Changing a nanobody against a sunflower heavy metal-associated domain

The target is a heavy metal-associated domain from Helianthus annuus: MLQKKIVINIQTNCEKCRTEAMKAAAKALGVNSVEVQGEDKKRMVVIGEGVDAAALTKLVRKKIKNASLEMVQQL

The starting binder is a 125-residue nanobody: QVQLQESGGGLVQAGGSLRLSCAASGHTSSIELMGWFRQAPGKEREFVGAIDSGDGSTSYADSVKDRFTISRDNAKNTVYLEMNNLKPEDTAVYYCAAVVAPGVSSSSERLQLYWGQGTQVTVSS

The site combines a helix carrying target Glu15, Met22, Lys23, Ala26 and Lys27, a strand from Asn32 to Gln37, and a loop holding Gly38, Glu39 and Lys41. The binder's CDR3 loop pairs with that strand through backbone hydrogen bonds. Numbering is sequential along each chain, without an antibody scheme.

All structures and outcomes here are computed, not measured. Each round changes the parent sequence, meaning the best design so far, and changes carry forward only where stated.

Round 1 combines E32K, S106G and Q112Y, which I'd call a predicted loss for binding. In the parent, Glu32 forms a salt bridge with target Lys23, Ser106 grazes target Lys41, and Gln112 hydrogen-bonds to the backbone of target Asn32. The variant cannot be placed reliably, and no single change can be blamed.

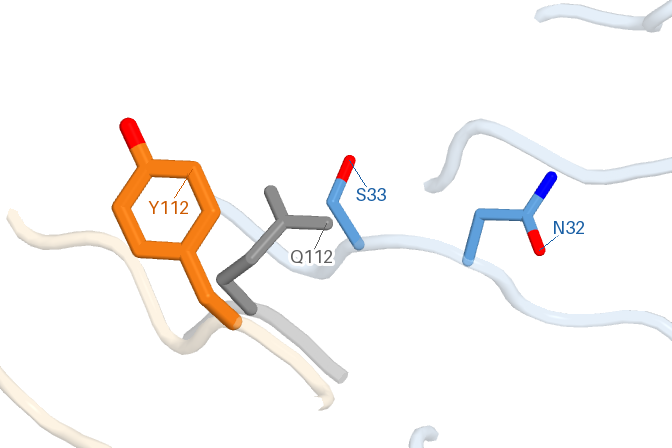
Q112Y is shown with target Asn32 and Ser33, with the old side chain gray, the new one orange and target residues blue. Only one of the repeated predictions is pictured each time, with dashes for its possible hydrogen bonds; some don't hold up in repeat predictions, and the text doesn't count them.

In round 2, E109I renders the binder more potent in the prediction. Binder Glu109 has a salt bridge with target Lys41 but sits near the like charge of Glu15. Isoleucine keeps the packing against target Met22 and Lys41 and the backbone bond to Val36, while binder Ser106 gains a backbone hydrogen bond to Lys41. Relief of repulsion plausibly outweighs the lost bridge. E109I carries forward.

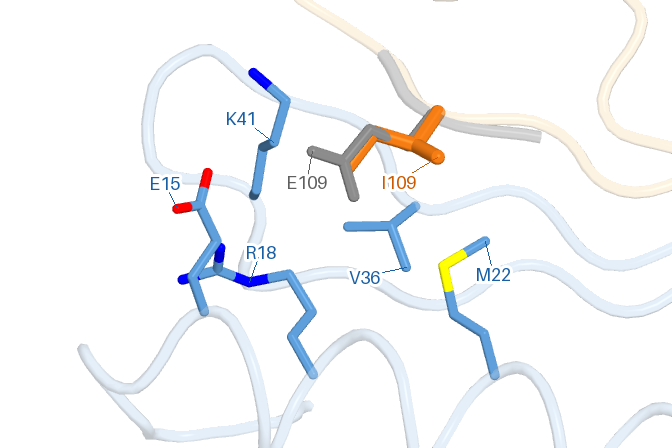
E109I is shown with target Glu15, Met22, Val36 and Lys41.

Round 3 places Q112H in the parent sequence, shifting predicted binding sharply for the worse. Glutamine bonds to the backbone of target Asn32, perhaps with a reach that histidine's ring cannot match, though the variant's placement is too uncertain to tell.

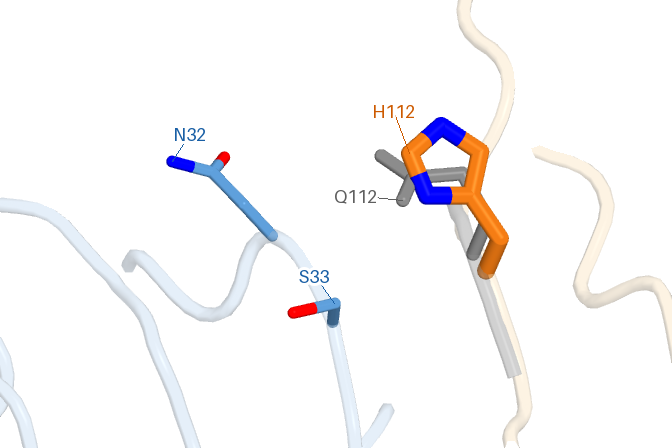
Q112H is shown with target Asn32 and Ser33.

In round 4, the binder bearing L113H is modelled to engage far less tightly than its parent. Leucine rests against target Val31 and Asn32. Histidine adds contact with target Ala26 and hydrogen-bonds to the target backbone, but main-chain pairing with Asn32 disappears, as does binder Gln112's bond there. Those losses may explain the drop.

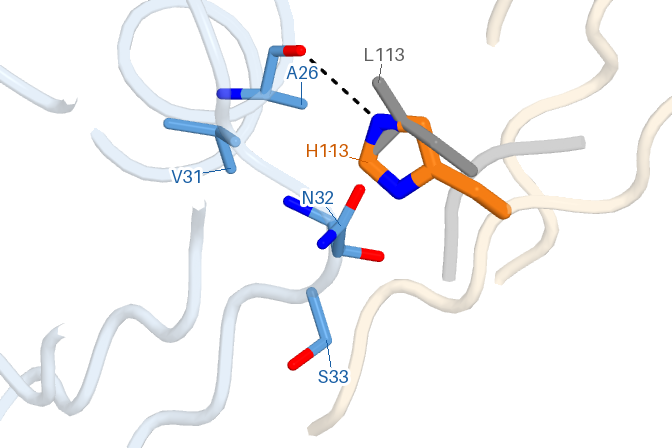
L113H is shown with target Ala26, Val31 and Asn32.

Round 5 pairs L111W with L113H and, relative to the parent, is predicted to bind better. Binder Leu111 touches target Met22, whereas the broader tryptophan covers Thr19, Met22 and Lys23, keeping the backbone bond to Val34. Binder His113 now retains main-chain pairing with target Asn32 while bonding to the backbones of Ala26, Val31 and Asn32. Since L113H alone loses, tryptophan appears to make the difference. Both changes carry forward.

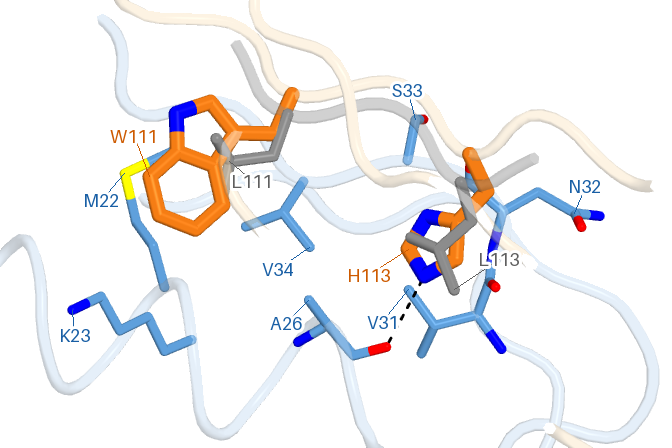
L111W and L113H are shown with target Met22, Lys23, Ala26 and Asn32.

Round 6 tries E32K with I109Y, and I'd call the pair a computed loss. Binder position 32 has no steady contact before or after. Tyrosine keeps isoleucine's contacts and adds packing against target Glu15 and Val36, plus a hydrogen bond to Glu15, so the contacts do not explain the decline.

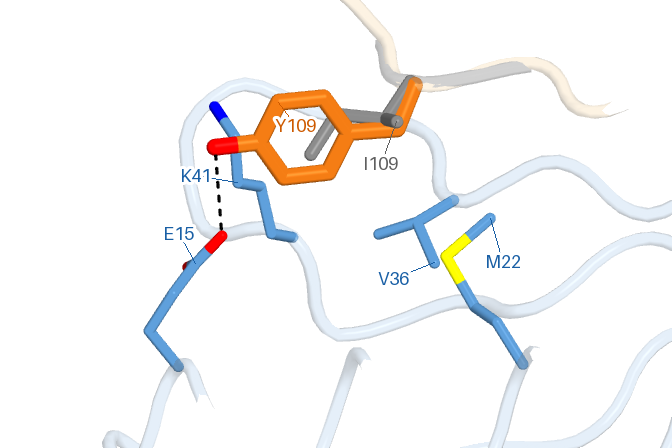
I109Y is shown with target Glu15, Met22, Val36 and Lys41.

In round 7, E32K and S107F leave predicted potency about the same. Phenylalanine keeps serine's backbone bond to target Gly38 and leans against Glu39 without evident benefit, while binder position 32 remains unengaged.

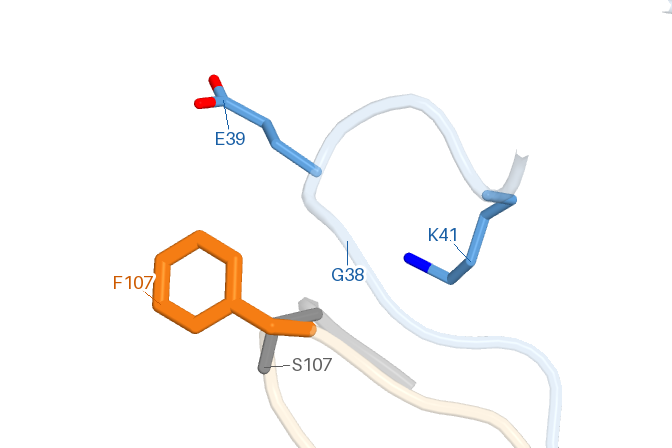
S107F is shown with target Gly38, Glu39 and Lys41.

Round 8 puts S107P and S108G into the parent, and modelled binding shifts very unfavorably. Binder Ser107's bond to target Gly38 goes, along with Ser108's hydrogen bond to target Glu35 and packing against Glu35 and Gln37. Binder Ser106 also releases target Lys41. Proline lacks a backbone NH and glycine adds flexibility, so either could unsettle this stretch.

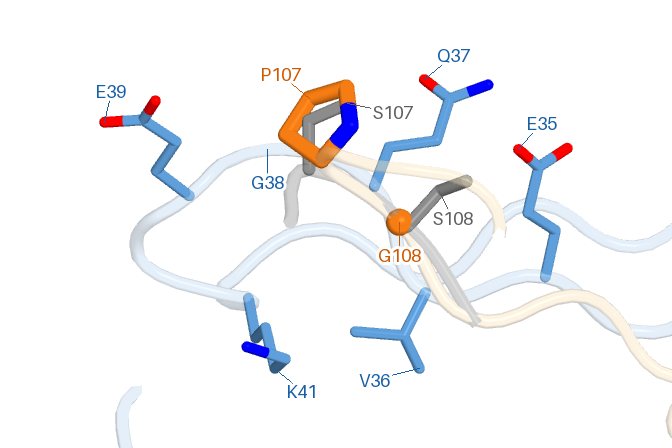
S107P and S108G are shown with target Glu35, Gln37 and Gly38.

In round 9, the binder bearing the reversion I109E is expected to hold far less tightly than the parent. No dependable complex emerges. As in round 2, a negative charge near target Glu15 seems less suitable than isoleucine's nonpolar contact with Met22 and Lys41.

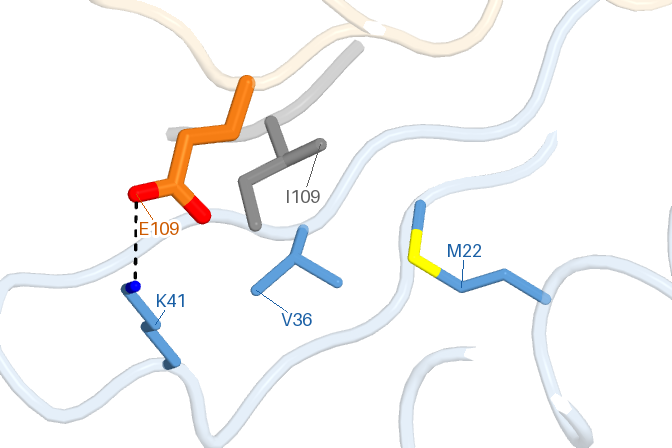
I109E is shown with target Met22, Val36 and Lys41.

Round 10 makes V99M, which is predicted to bind far worse than the parent. Both side chains touch target Ala26, but binder His113 loses a hydrogen bond to the backbone of target Asn32. The longer methionine may crowd the histidine, which also rests on Ala26.

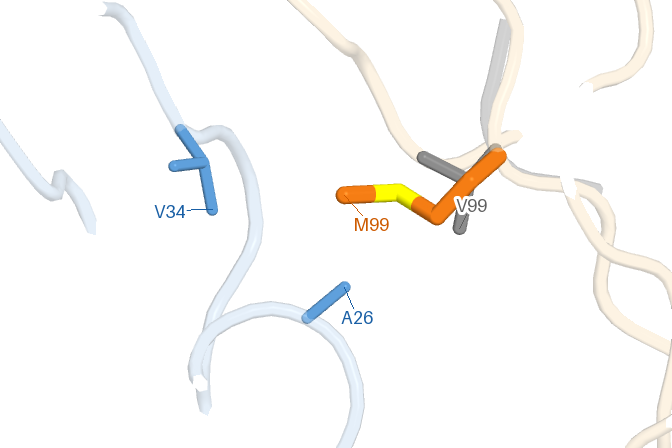
V99M is shown with target Ala26 and Val34.

Round 11 joins S108I and I109V, which I'd call a heavy predicted loss. Binder Ile108 still touches target Glu35 but lacks serine's hydrogen bond to it and the contact with Gln37. Binder Val109 keeps isoleucine's partners with less bulk. The missing hydroxyl is a reasonable suspect, but neither change is isolated.

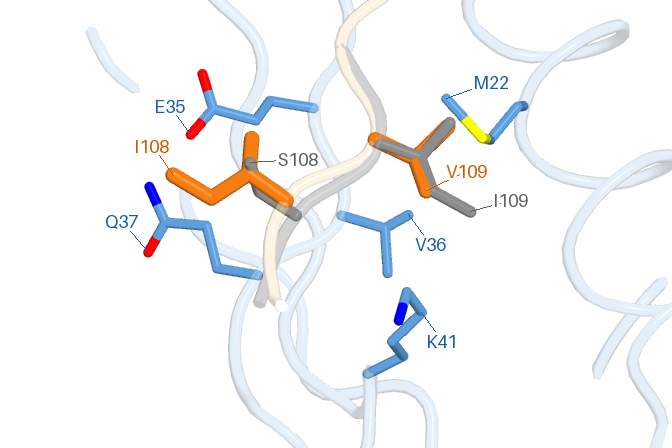
S108I and I109V are shown with target Met22, Glu35, Gln37 and Lys41.

In round 12, S106L renders the modelled binder neither more nor less potent. The hydrogen bond to target Lys41 persists, presumably because it uses the binder's backbone and asks little of the side chain.

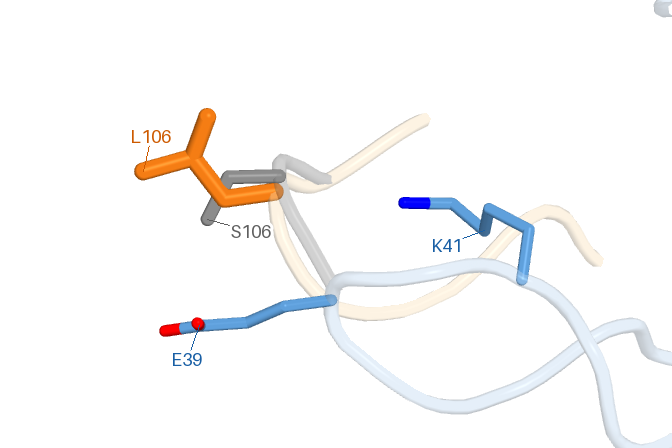
S106L is shown with target Glu39 and Lys41.

Round 13 introduces L33Q and R110K, which shift computed binding steeply downward. In the parent, Leu33 lies against target Lys23 and Arg110 against target Glu35. Glutamine is more polar than leucine and lysine lacks arginine's flat head, but without a trustworthy structure the cause stays open.

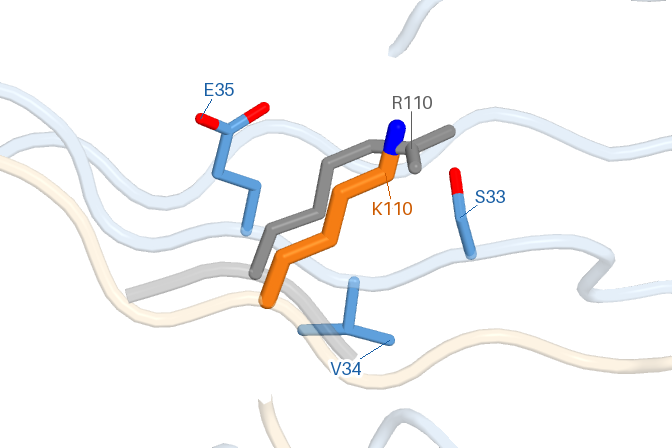
R110K is shown with target Ser33, Val34 and Glu35.

In round 14, the binder bearing E32K, S107F and I109Y is predicted to engage less tightly than the parent. Binder Lys32 finds no steady partner and Phe107 adds contact with target Glu39. Binder Tyr109 keeps target Val36 and Lys41 but loses Met22. That may contribute, although round 6 also loses with Met22 contact intact.

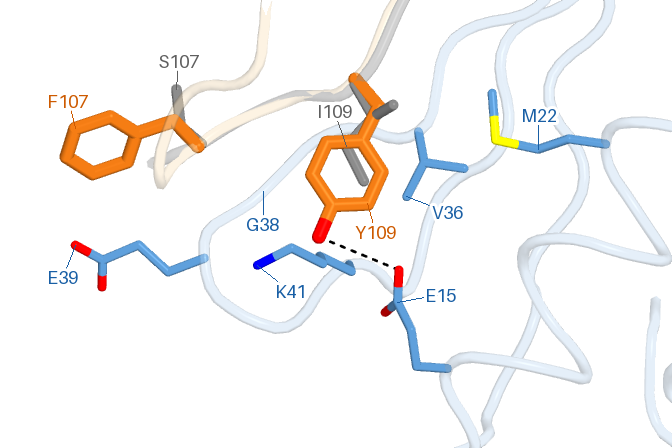
S107F and I109Y are shown with target Met22, Val36, Glu39 and Lys41.

Round 15 tests I109L, and relative to the parent it is expected to bind far worse. Leucine keeps the backbone bond to target Val36 but no longer packs against Met22 or Lys41. The two side chains are isomers, which suggests that shape matters here beyond hydrophobicity.

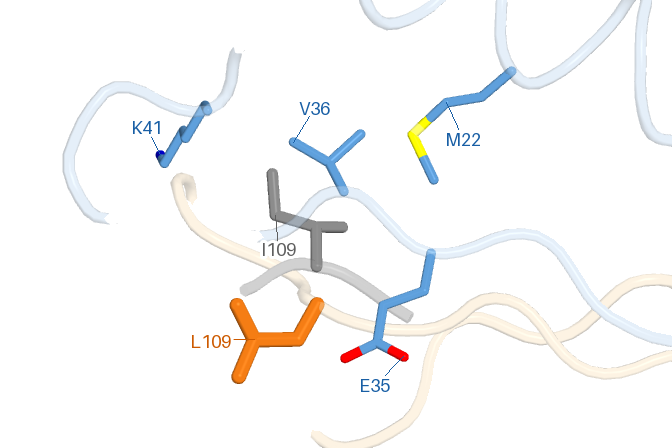
I109L is shown with target Met22, Val36 and Lys41.

Round 16 combines P102I, S107F and I109Y, which I'd call a predicted win. Binder Phe107 adds packing against target Glu39, Tyr109 covers target Val36 as well as Met22 and Lys41, and binder Arg110 gains target Ser33. Position 102 has no steady target contact either way, yet this variant differs from round 14 only in having P102I instead of E32K. Removing proline may let CDR3 settle differently. All three changes carry forward.

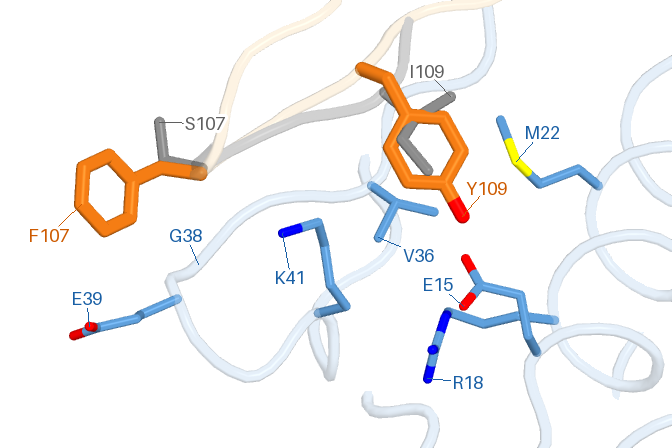
S107F and I109Y are shown with target Met22, Val36, Gly38, Glu39 and Lys41.

In round 17, E32K alone leaves the binder about as potent in the prediction. Neither side chain holds a target contact. This neutrality points to P102I as the important difference between rounds 14 and 16.

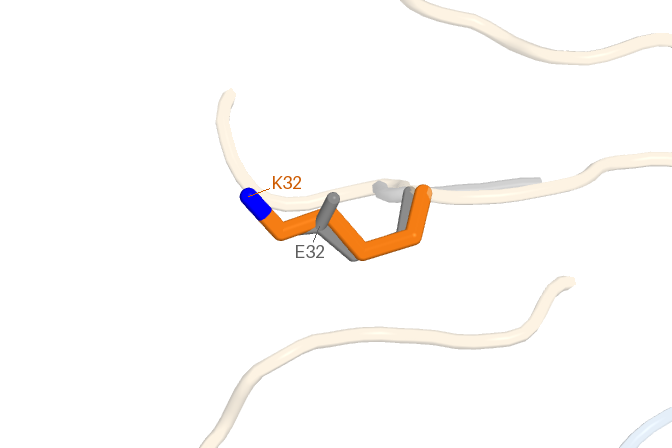
E32K is shown with no target residue near enough to draw.

Round 18 places D52Q and V99M in the parent, shifting modelled binding very unfavorably. Binder Asp52's salt bridge with target Lys23 gives way to a hydrogen bond and packing. Binder Met99 still touches target Ala26, while His113 loses its packing against target Val31. V99M is already costly alone in round 10, so the effect of D52Q is unresolved.

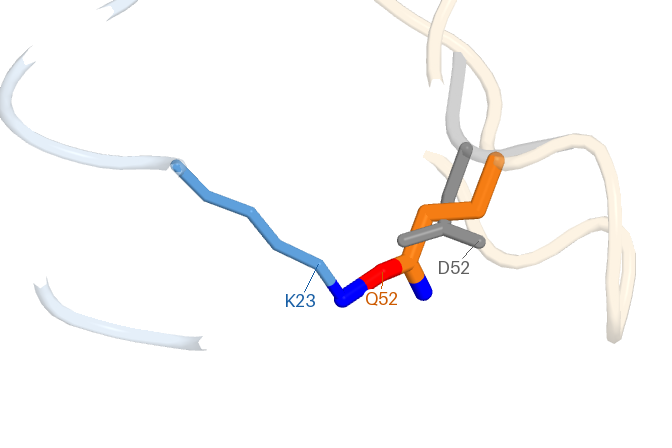
D52Q is shown with target Lys23.

The best design comes from round 16 and carries P102I, S107F, E109Y, L111W and L113H relative to the start. It is predicted to bind far better than the starting nanobody, with a confidently modelled interface.

Its sequence is: QVQLQESGGGLVQAGGSLRLSCAASGHTSSIELMGWFRQAPGKEREFVGAIDSGDGSTSYADSVKDRFTISRDNAKNTVYLEMNNLKPEDTAVYYCAAVVAIGVSSFSYRWQHYWGQGTQVTVSS

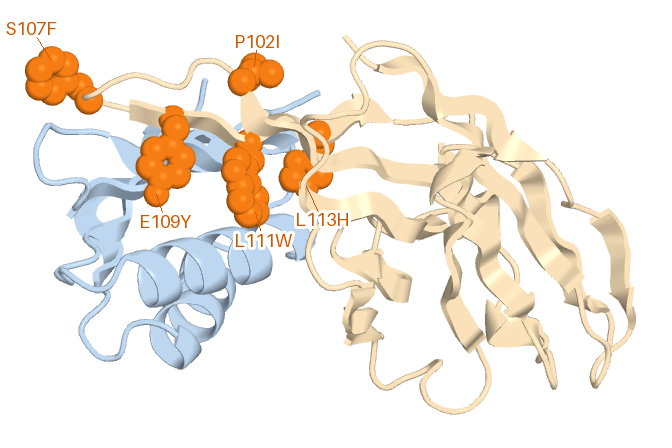
The final complex shows the target in pale blue and the binder in pale orange, with side chains that differ from the start as orange spheres.

Against this target, the predictions favor a CDR3 whose positions 107, 109, 111 and 113 pair by backbone with target Gly38, Val36, Val34 and Asn32. On the binder they favor a broad tryptophan at 111 over the helix, with His113 only in its company. Position 109 needs an uncharged side chain that packs against target Met22 and Lys41: isoleucine, or tyrosine alongside Ile102 and Phe107.

They also favor keeping the binder's Gln112 and compact Val99 and, less certainly, Ser108, Leu33, Arg110 and Asp52. Binder positions 32 and 106 tolerate lysine and leucine, respectively. The choices to avoid are glutamate or leucine at 109, histidine at 112, methionine at 99, and the proline–glycine pair at 107 and 108.